Substitutions in an antibody Fv against a Parabacteroides RelE/ParE family toxin

The target is a type II toxin-antitoxin system RelE/ParE family toxin from Parabacteroides.

Target sequence: MNLIWHPLALDDLAQIIGYCRHNFGMQTAKRVRTKYRSDINLLKTQPYLGFVEPLLKDVGSLEYHSLIIDCTKVIYTIHPEYVYIHILWNCRRQPERLCSEIENRTFVSL

Starting Fv, with heavy (HC) and light (LC) chains each numbered sequentially: VH: QVQLQQWGAGLLKPSETLSLTCGVYGEGMRRYIWSWVRQPPGKRLEWIGEIFPGGIAFYHPSLKSRVTISLDMSKNQFSLNLTSVTAADTAVYFCARSHLMDLEGFDPWGQGTLVTVSS VL: DIQMTQSPSFVSASVGDRVTITCRASQGIGNDLAWYQQKPGKAPKLVIYAASNLQSGVPSRFSGSGSGTEFTLTISSLQPEDFATYYCQHEYDTISFGQGTKLEIK

Structure prediction before any mutation:
Amino acid sequence: MNLIWHPLALDDLAQIIGYCRHNFGMQTAKRVRTKYRSDINLLKTQPYLGFVEPLLKDVGSLEYHSLIIDCTKVIYTIHPEYVYIHILWNCRRQPERLCSEIENRTFVSL
Amino acid sequence: QVQLQQWGAGLLKPSETLSLTCGVYGEGMRRYIWSWVRQPPGKRLEWIGEIFPGGIAFYHPSLKSRVTISLDMSKNQFSLNLTSVTAADTAVYFCARSHLMDLEGFDPWGQGTLVTVSS
Amino acid sequence: DIQMTQSPSFVSASVGDRVTITCRASQGIGNDLAWYQQKPGKAPKLVIYAASNLQSGVPSRFSGSGSGTEFTLTISSLQPEDFATYYCQHEYDTISFGQGTKLEIK
């Protein structure tokens, strides 16, 4: 399966990598980049690797899954030909805000 | 294919501010890191800095006090400002793209802009 | 700071020759190394990334090898269009370039 990224999910990823480089240096940022790439790419062949996200069970008609990488939830949905990545969510943020953030992001179906 | 085209003034006096803009064509900017590199006449390439899609920038330590890189997603552009220029800042300035997730080097590059700082 | 030293600084060679250019890092950089070709008045062009991966559209006569502190770019059979200056570049701790190797026709 292909991975499709919501534009704001790419912004989330860039913030994670940039934060790591700013606070912990280039080598830490490269390790984080490698881990995120490796773990997220598993969804291409193992889309059910993440768990069904209980915080989003009542949001719209989609079944949201969550893959945890360090302190980040990768929120995604599974479609016949692709996996769609909606948001990279910091686990330290208030969980109530996740629903509103997902609802504010326009899903672009292929 | 992503293409980079750059523009800005090429002749400056000492103490002026260098200002260059790079336009990105063919794809959006979010998967990539956007960089500025310069080459003084007959010398090696020097990395100036880069900006991430979220607006976080990183600069070469020797230039950090004088350099600002900015990103405008709505125009698909990023820019370089270098303050208080001297003759040592005379160079060809290039914009370039690198990858957010992959170790793939700089590709593509802009066409280059010769900036001359008069003495 | 990590210093990148290229050798030789200058190569005079004929079409058909095998040419090897070396880049040495002052400390280990894993495989965080790229090679660029630059012709006069033009922007650099990526040839090799991650030490050994050939960029799309680059002829197979180009190859890269090495890891850690010593890296090589090899052109197996030199062609007229290969005469240029070649730069190595790392991004291990900062981003910096070697001083270049100018490859000229003999």
């Amino acid at each position: 399966m292909n991975l499709i990224w919501h534009p704001l999910a790419l912004d989330d990823l860039a913030q994670i990598i940039g934060y790591c480089r700013h606070n912990f240096g280039m080598q830490t940022a490269k390790r984080v980049r490698t881990k995120y790439r490796s773990d997220i790419n598993l969804l291409k062949t193992q889309p059910y690797l993440g768990f069904v996200e209980p915080l989003l069970k009542d949001v719209g008609s989609l079944e949201y899954h969550s893959l945890i990488i360090d302190c980040t939830k990768v929120i995604y949905t599974i479609h016949p030909e692709y996996v769609y990545i909606h948001i990279l969510w910091n686990c330290r943020r208030q969980p109530e805000r996740l629903c509103s953030e997902i609802e504010n992001r326009t899903f672009v179906s292929l | 294919q992503v293409q980079l085209q750059q523009w800005g003034a090429g002749l400056l006096k000492p103490s002026e501010t260098l200002s260059l803009t790079c336009g990105v064509y063919g794809e959006g900017m979010r998967r990539y890191i956007w960089s500025w590199v310069r080459q003084p006449p007959g010398k090696r390439l020097e990395w100036i800095g880069e900006i991430f899609p979220g607006g976080i920038a990183f600069y070469h330590p020797s230039l950090k006090s004088r350099v600002t890189i900015s990103l405008d997603m709505s125009k698909n552009q990023f820019s370089l400002n270098l303050t208080s220029v001297t003759a040592a800042d005379t160079a060809v300035y290039f914009c370039a793209r690198s990858h957010l997730m992959d170790l793939e080097g700089f590709d593509p590059w802009g066409q280059g802009t010769l900036v001359t700082v008069s003495s | 700071d990590i210093q990148m030293t290229q050798s030789p600084s200058f190569v005079s060679a004929s079409v058909g020759d095998r040419v090897t250019i070396t880049c040495r890092a002052s400390q280990g950089i894993g495989n965080d190394l790229a090679w660029y070709q630059q012709k006069p008045g033009k922007a650099p062009k990526l040839v090799i990334y991650a030490a050994s991966n050939l960029q799309s559209g680059v002829p197979s006569r180009f190859s890269g090898s090495g890891s850690g502190t010593e890296f090589t770019l090899t052109i197996s059979s030199l062609q007229p269009e290969d005469f240029a200056t070649y730069y190595c570049q790392h991004e291990y701790d900062t981003i910096s370039f070697g001083q270049g190797t100018k490859l000229e026709i003999k």

All structures and binding effects described here are computed predictions, not measurements.

The first variant is HC I56V + HC H99W + LC D32E. In the starting template, I56 rests on target G18, H99 grazes target R33, and D32 forms a salt bridge with target K30. The modelled interaction gets much weaker, and the template stays. No reliable pose emerges, so there are no new contacts to explain the loss.

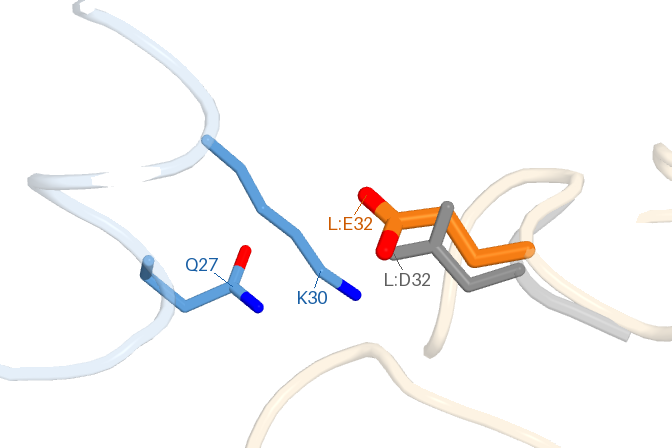
LC D32E overlaid on the template's pose near target Q27 and K30, with the old side chain gray, the new one orange and target residues blue. Throughout, dashed lines are the polar contacts of just the one model drawn; the text counts only contacts that most of the models share.

Next is LC E91W + Y92N. These residues pack against target K30 and Q27, respectively, and hydrogen-bond to them through their backbones. The pair is predicted to impair binding and is dropped. Both positions still make hydrogen bonds but stop packing, and HC M101 loses its backbone bond to target R37. New bonds from LC D93 to target R21 and M26 apparently fail to compensate.

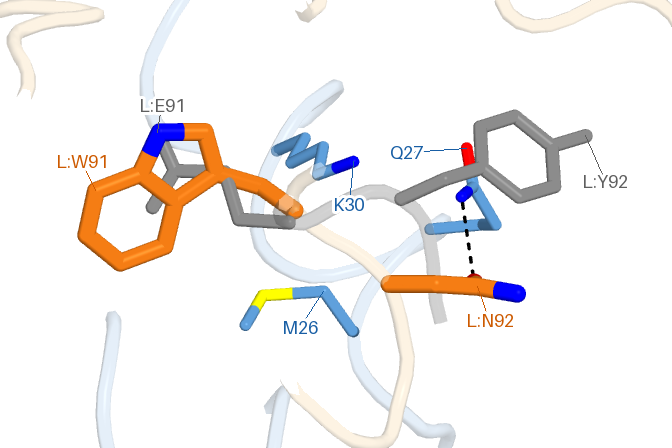
LC E91W + Y92N beside target M26, Q27 and K30.

HC M101D + D102Y alters CDR-H3, where M101 lies against target L13 and R37 and D102 forms a salt bridge with R37. The modelled interaction weakens, so the template stands. D101 pairs with target R33, while Y102 sits against target R21 and M26. The loop gives up its hold on target L13 and R37, which may outweigh the new charge pair.

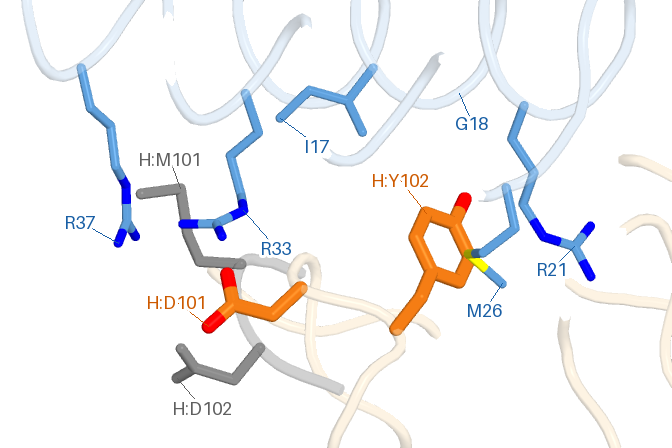
HC M101D + D102Y with the old binder overlaid on the new pose, showing target I17, G18, R21, M26, R33 and R37.

In HC A57T + L103D, the alanine has no steady contact, and the leucine lies against target K30 and R33. This is predicted to improve binding and becomes the template. D103 forms salt bridges with both basic residues, and the T57 backbone hydrogen-bonds to target H22. An acid plausibly suits that positive patch better than leucine, though T57 may share the credit.

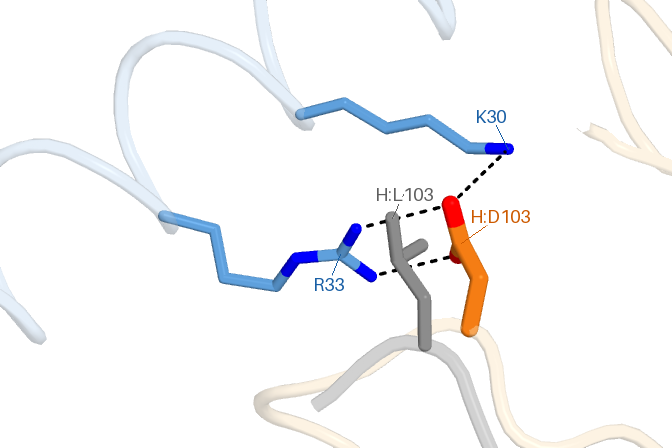
HC L103D with target K30 and R33.

HC F52I + G54S changes CDR-H2. F52 covers target A14, I17 and G18, and the G54 backbone bonds to target Q15. The prediction is that this is harmful, and it is set aside. I52 reaches only G18, S54 has no steady partner, and HC P53 also leaves A14. The loop probably sits less snugly on the target helix.

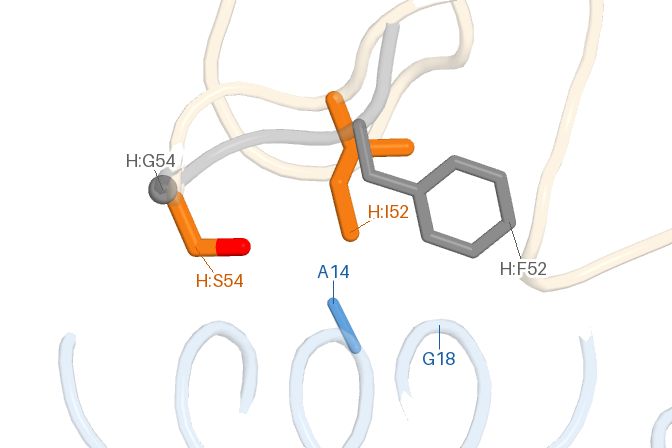
HC F52I + G54S near target A14 and G18, with the old binder overlaid on the new pose.

Then comes HC R30I + R31V + F58E. R30 packs along target P7, L10 and D11, with a hydrogen bond to the P7 backbone and a salt bridge to D11. R31 touches target L10, and F58 spans target G18, R21 and H22. Predicted binding is severely impaired, leaving the template unchanged. I30 and V31 keep nonpolar contacts, while E58 bonds to H22 but leaves G18. Losing the polar bonds at position 30 may be part of the cost.

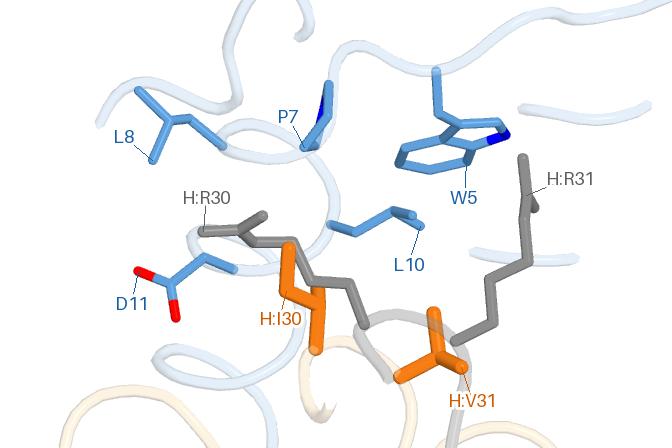
HC R30I + R31V beside target W5, P7, L8, L10 and D11.

HC D102M + LC E91A + LC Y92K replaces the salt-bridge partner of target R37 and the residues whose backbones bond to target K30 and Q27. The modelled interaction gets weaker, and none is kept. M102 packs against R37, and both backbone bonds survive. Removing two acids and adding a lysine may be a poor match for this basic surface.

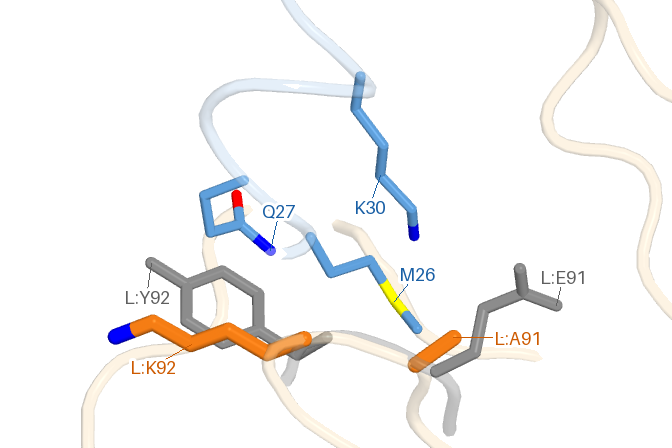
LC E91A + Y92K near target M26, Q27 and K30.

With HC I56Y + LC E91D + LC Y92N, the outgoing residues are an isoleucine on target Q15 and G18 and the same light-chain pair at target K30 and Q27. The set is predicted to be harmless but no help, so the template stays. Y56 extends to target Y19 and H22, while N92 leaves Q27 and HC D103 loses its salt bridge to K30. Gains and losses may cancel.

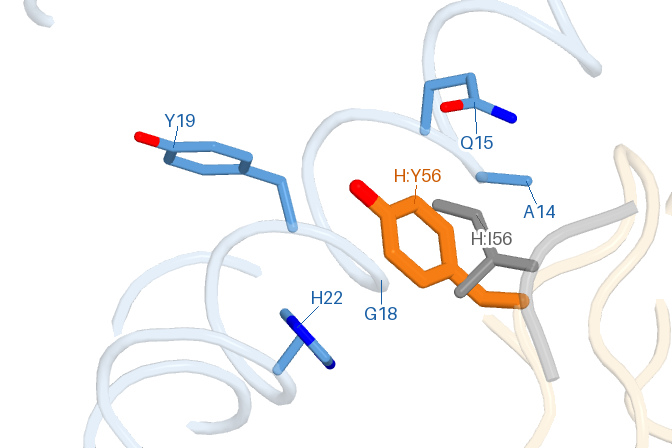
HC I56Y against target A14, Q15, G18, Y19 and H22.

HC R30H + F58D revisits the arginine at target P7, L10 and D11 and the ring over target G18, R21 and H22. It is predicted to impair binding and is not adopted. H30 still packs and hydrogen-bonds to D11 but loses the P7 backbone bond, and D58 only brushes R21 and H22. An acid that finds no salt bridge may be a poor trade for the ring.

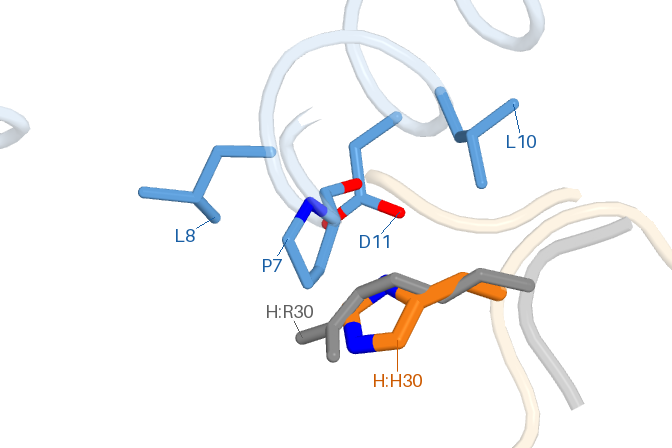
HC R30H with target P7, L8, L10 and D11.

In HC I56K + M101D, the isoleucine contacts target Q15 and G18, and the methionine contacts target L13, R33 and R37. The modelled interaction becomes far weaker, and the variant is discarded. It has no dependable pose to interpret, though M101D has now appeared in two losing variants.

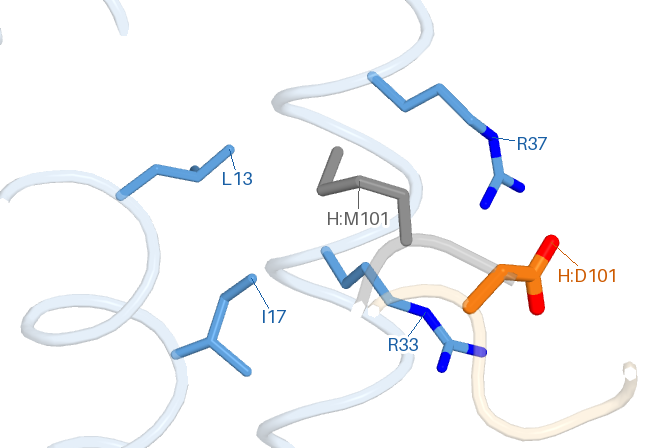
HC M101D overlaid on the template's pose, with target L13, I17, R33 and R37.

HC F58M + LC D32Y swaps the ring on target G18, R21 and H22 and the acid paired with target K30. This is predicted to be harmful, so the template holds. M58 keeps R21 and H22, and Y32 packs against K30, but the salt bridge and LC E91's backbone bond to K30 disappear. That lysine seems to prefer polar partners.

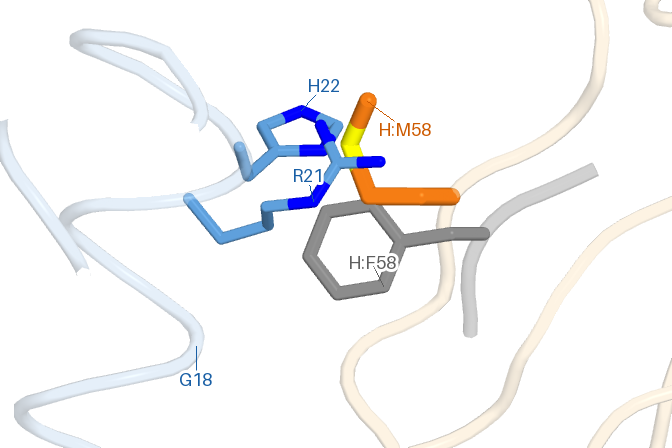
HC F58M with target G18, R21 and H22.

HC F52G + LC D32M removes the side chain covering target A14, I17 and G18 along with that same acid at target K30. Modelled binding weakens, and both are left behind. The pose shifts: G52 has no steady contact, M32 lies against target Q27, and HC R31 takes over from HC R30 at target D11. The Fv has probably lost anchors on both chains.

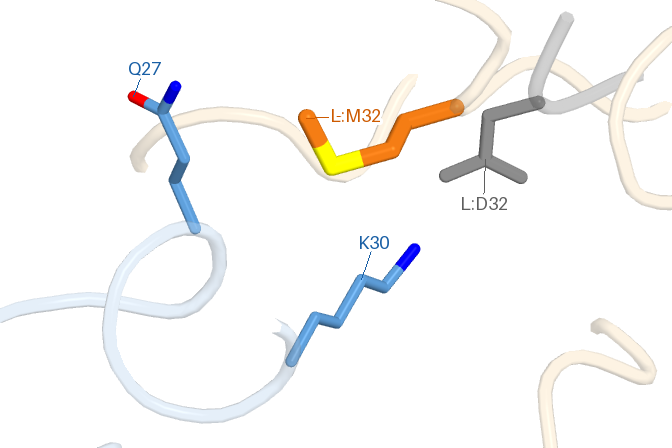
LC D32M near target Q27 and K30.

The next variant is HC L100T + LC Y92G. L100 sits on target A14 and I17, and Y92 lies against target Q27. The pair is predicted to be very harmful and goes no further. No pose can be trusted here, so lost packing from the smaller residues is only a guess at the cause.

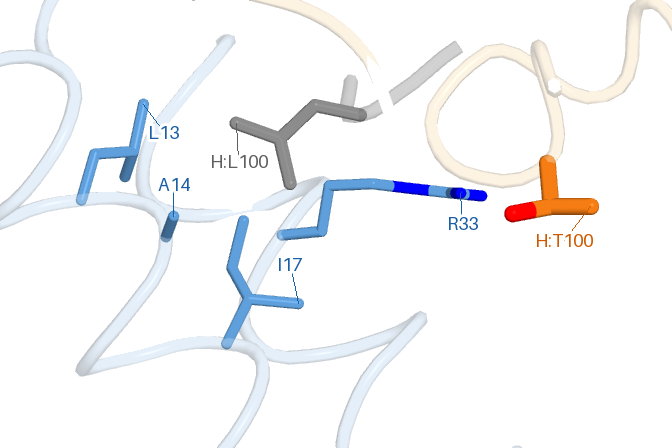
HC L100T overlaid on the template's pose, with target L13, A14, I17 and R33.

HC H99P + D102Y changes a histidine with no steady contact and the aspartate paired with target R37. The modelled interaction gets stronger, making this the new template. P99 has no steady contact either, and Y102 packs against R37. An aromatic ring can lie well against arginine, and proline may stiffen the loop. D102Y lost earlier alongside M101D, so its context appears to matter.

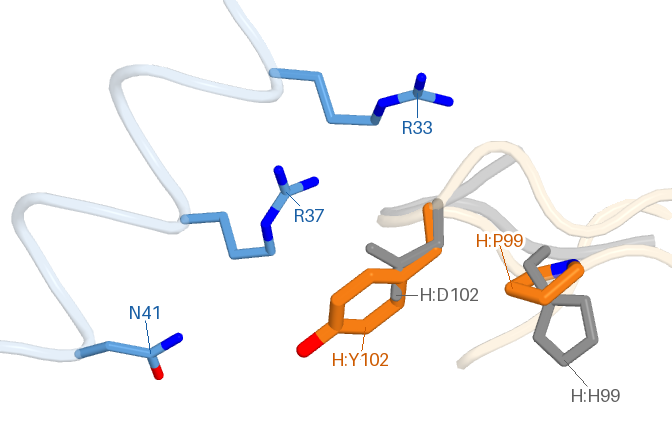
HC H99P + D102Y near target R33, R37 and N41.

HC I56Q + LC Y92M replaces the residues resting on target Q15 and G18 and on target Q27. Binding is predicted to be impaired, and the template is retained. Q56 touches only G18, and M92 packs against Q27 without the backbone bond. These thinner contacts may account for the decline.

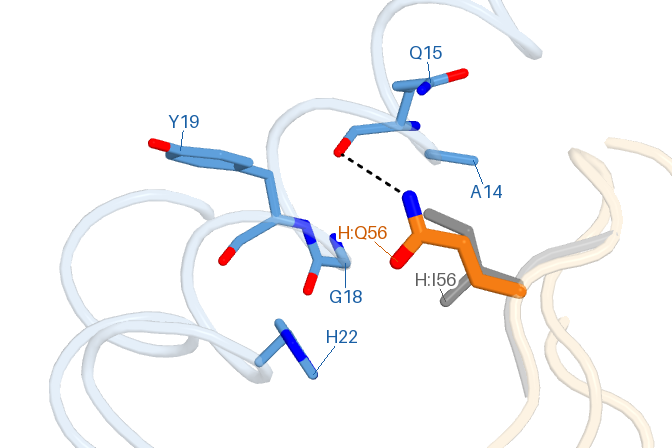
HC I56Q beside target A14, Q15, G18, Y19 and H22.

In HC R30S + R31G + F52L, R30 is packing on target P7 and L10 and forming a salt bridge with D11, R31 touches L10, and F52 covers target A14, I17 and G18. The combination is predicted to be helpful and is carried forward as the template. S30 keeps the P7 and L10 packing and hydrogen-bonds to D11 and the P7 backbone. G31 only grazes L10, L52 keeps A14, HC G54 bonds to target Q15, and HC L100 regains target L13. Smaller residues may let the loops settle better, though no single substitution can be credited.

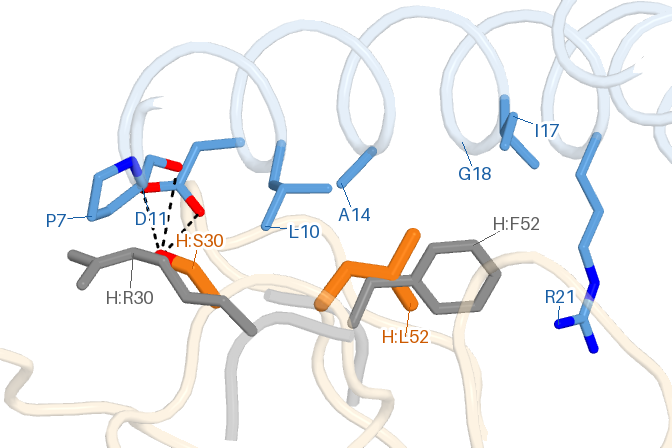
HC R30S + F52L with target P7, L10, D11, A14, I17, G18 and R21.

HC I56N + F58S puts polar residues in place of the isoleucine on target Q15 and G18 and the ring on target G18, R21 and H22. Predicted binding is about unchanged, so the template stays. N56 keeps G18 and hydrogen-bonds to the Q15 backbone, HC G54 loses its own bond to Q15, and S58 makes little contact. The ring evidently is not essential in this setting.

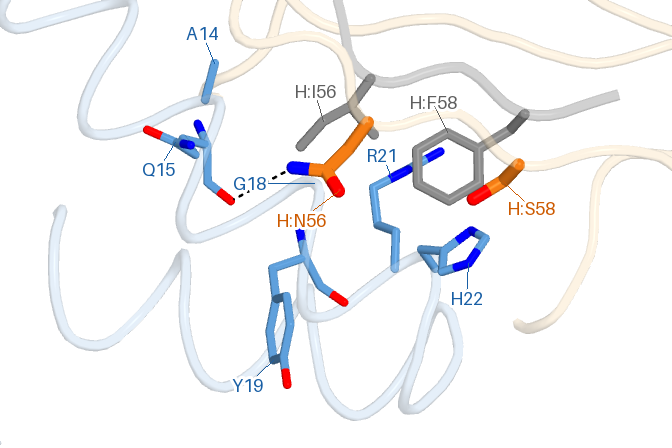
HC I56N + F58S near target A14, Q15, G18, Y19, R21 and H22.

HC Y102D + LC D93W replaces the tyrosine against target R37 and an aspartate that only skims target M26. The modelled interaction gets much weaker, and the variant is dropped. D102 restores the R37 salt bridge and W93 packs on target G25, but HC S30 loses its bonds to target P7 and D11. The bulky tryptophan may tilt the Fv, although the reversion could also contribute.

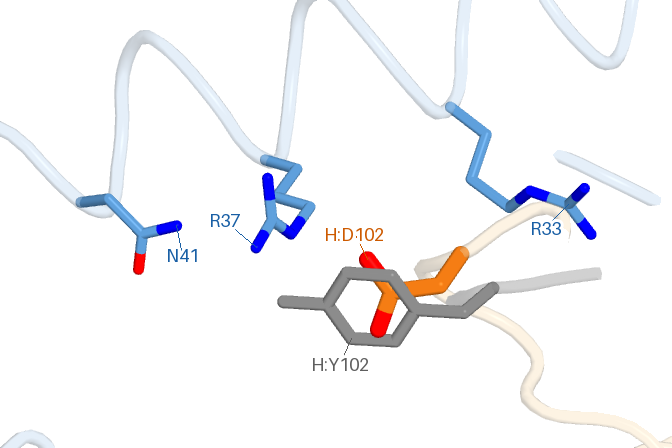
HC Y102D with target R33, R37 and N41.

The best design carries HC R30S + R31G + F52L + A57T + H99P + D102Y + L103D, with the light chain unchanged. It has a confidently modelled interface and is predicted to bind far better than the start.

Final Fv: VH: QVQLQQWGAGLLKPSETLSLTCGVYGEGMSGYIWSWVRQPPGKRLEWIGEILPGGITFYHPSLKSRVTISLDMSKNQFSLNLTSVTAADTAVYFCARSPLMYDEGFDPWGQGTLVTVSS VL: DIQMTQSPSFVSASVGDRVTITCRASQGIGNDLAWYQQKPGKAPKLVIYAASNLQSGVPSRFSGSGSGTEFTLTISSLQPEDFATYYCQHEYDTISFGQGTKLEIK

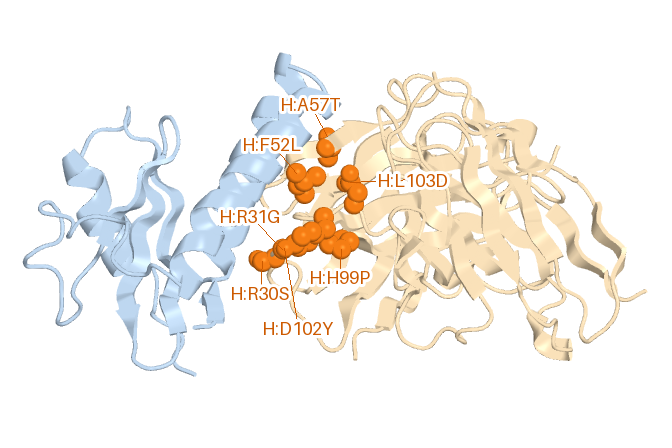
The final complex, with the target pale blue, the binder pale orange and side chains that differ from the start as orange spheres.

The predictions favor a binder that covers the target's nonpolar L13, A14 and I17 with hydrophobic side chains, here HC L52, L100 and M101. They favor acids at HC 103 and LC 32 facing target K30 and R33, with HC E50, never varied, paired to target R21. At target R37, the preferred design has tyrosine at HC 102, together with proline at HC 99. At target P7 and D11, a small hydrogen-bonding residue at HC 30 does well alongside glycine at HC 31. Backbone bonds from HC G54, HC T57, LC E91 and LC Y92 complete the interface, and HC 56 and 58 tolerate some variation.

What to avoid is less certain, because every variant combines substitutions. The predictions disfavor variants with an acid at HC 58 or 101, isoleucine at HC 30, threonine at HC 100, tryptophan at LC 91 or 93, or a replacement for LC D32, as well as those that leave HC 52 out of contact with target A14.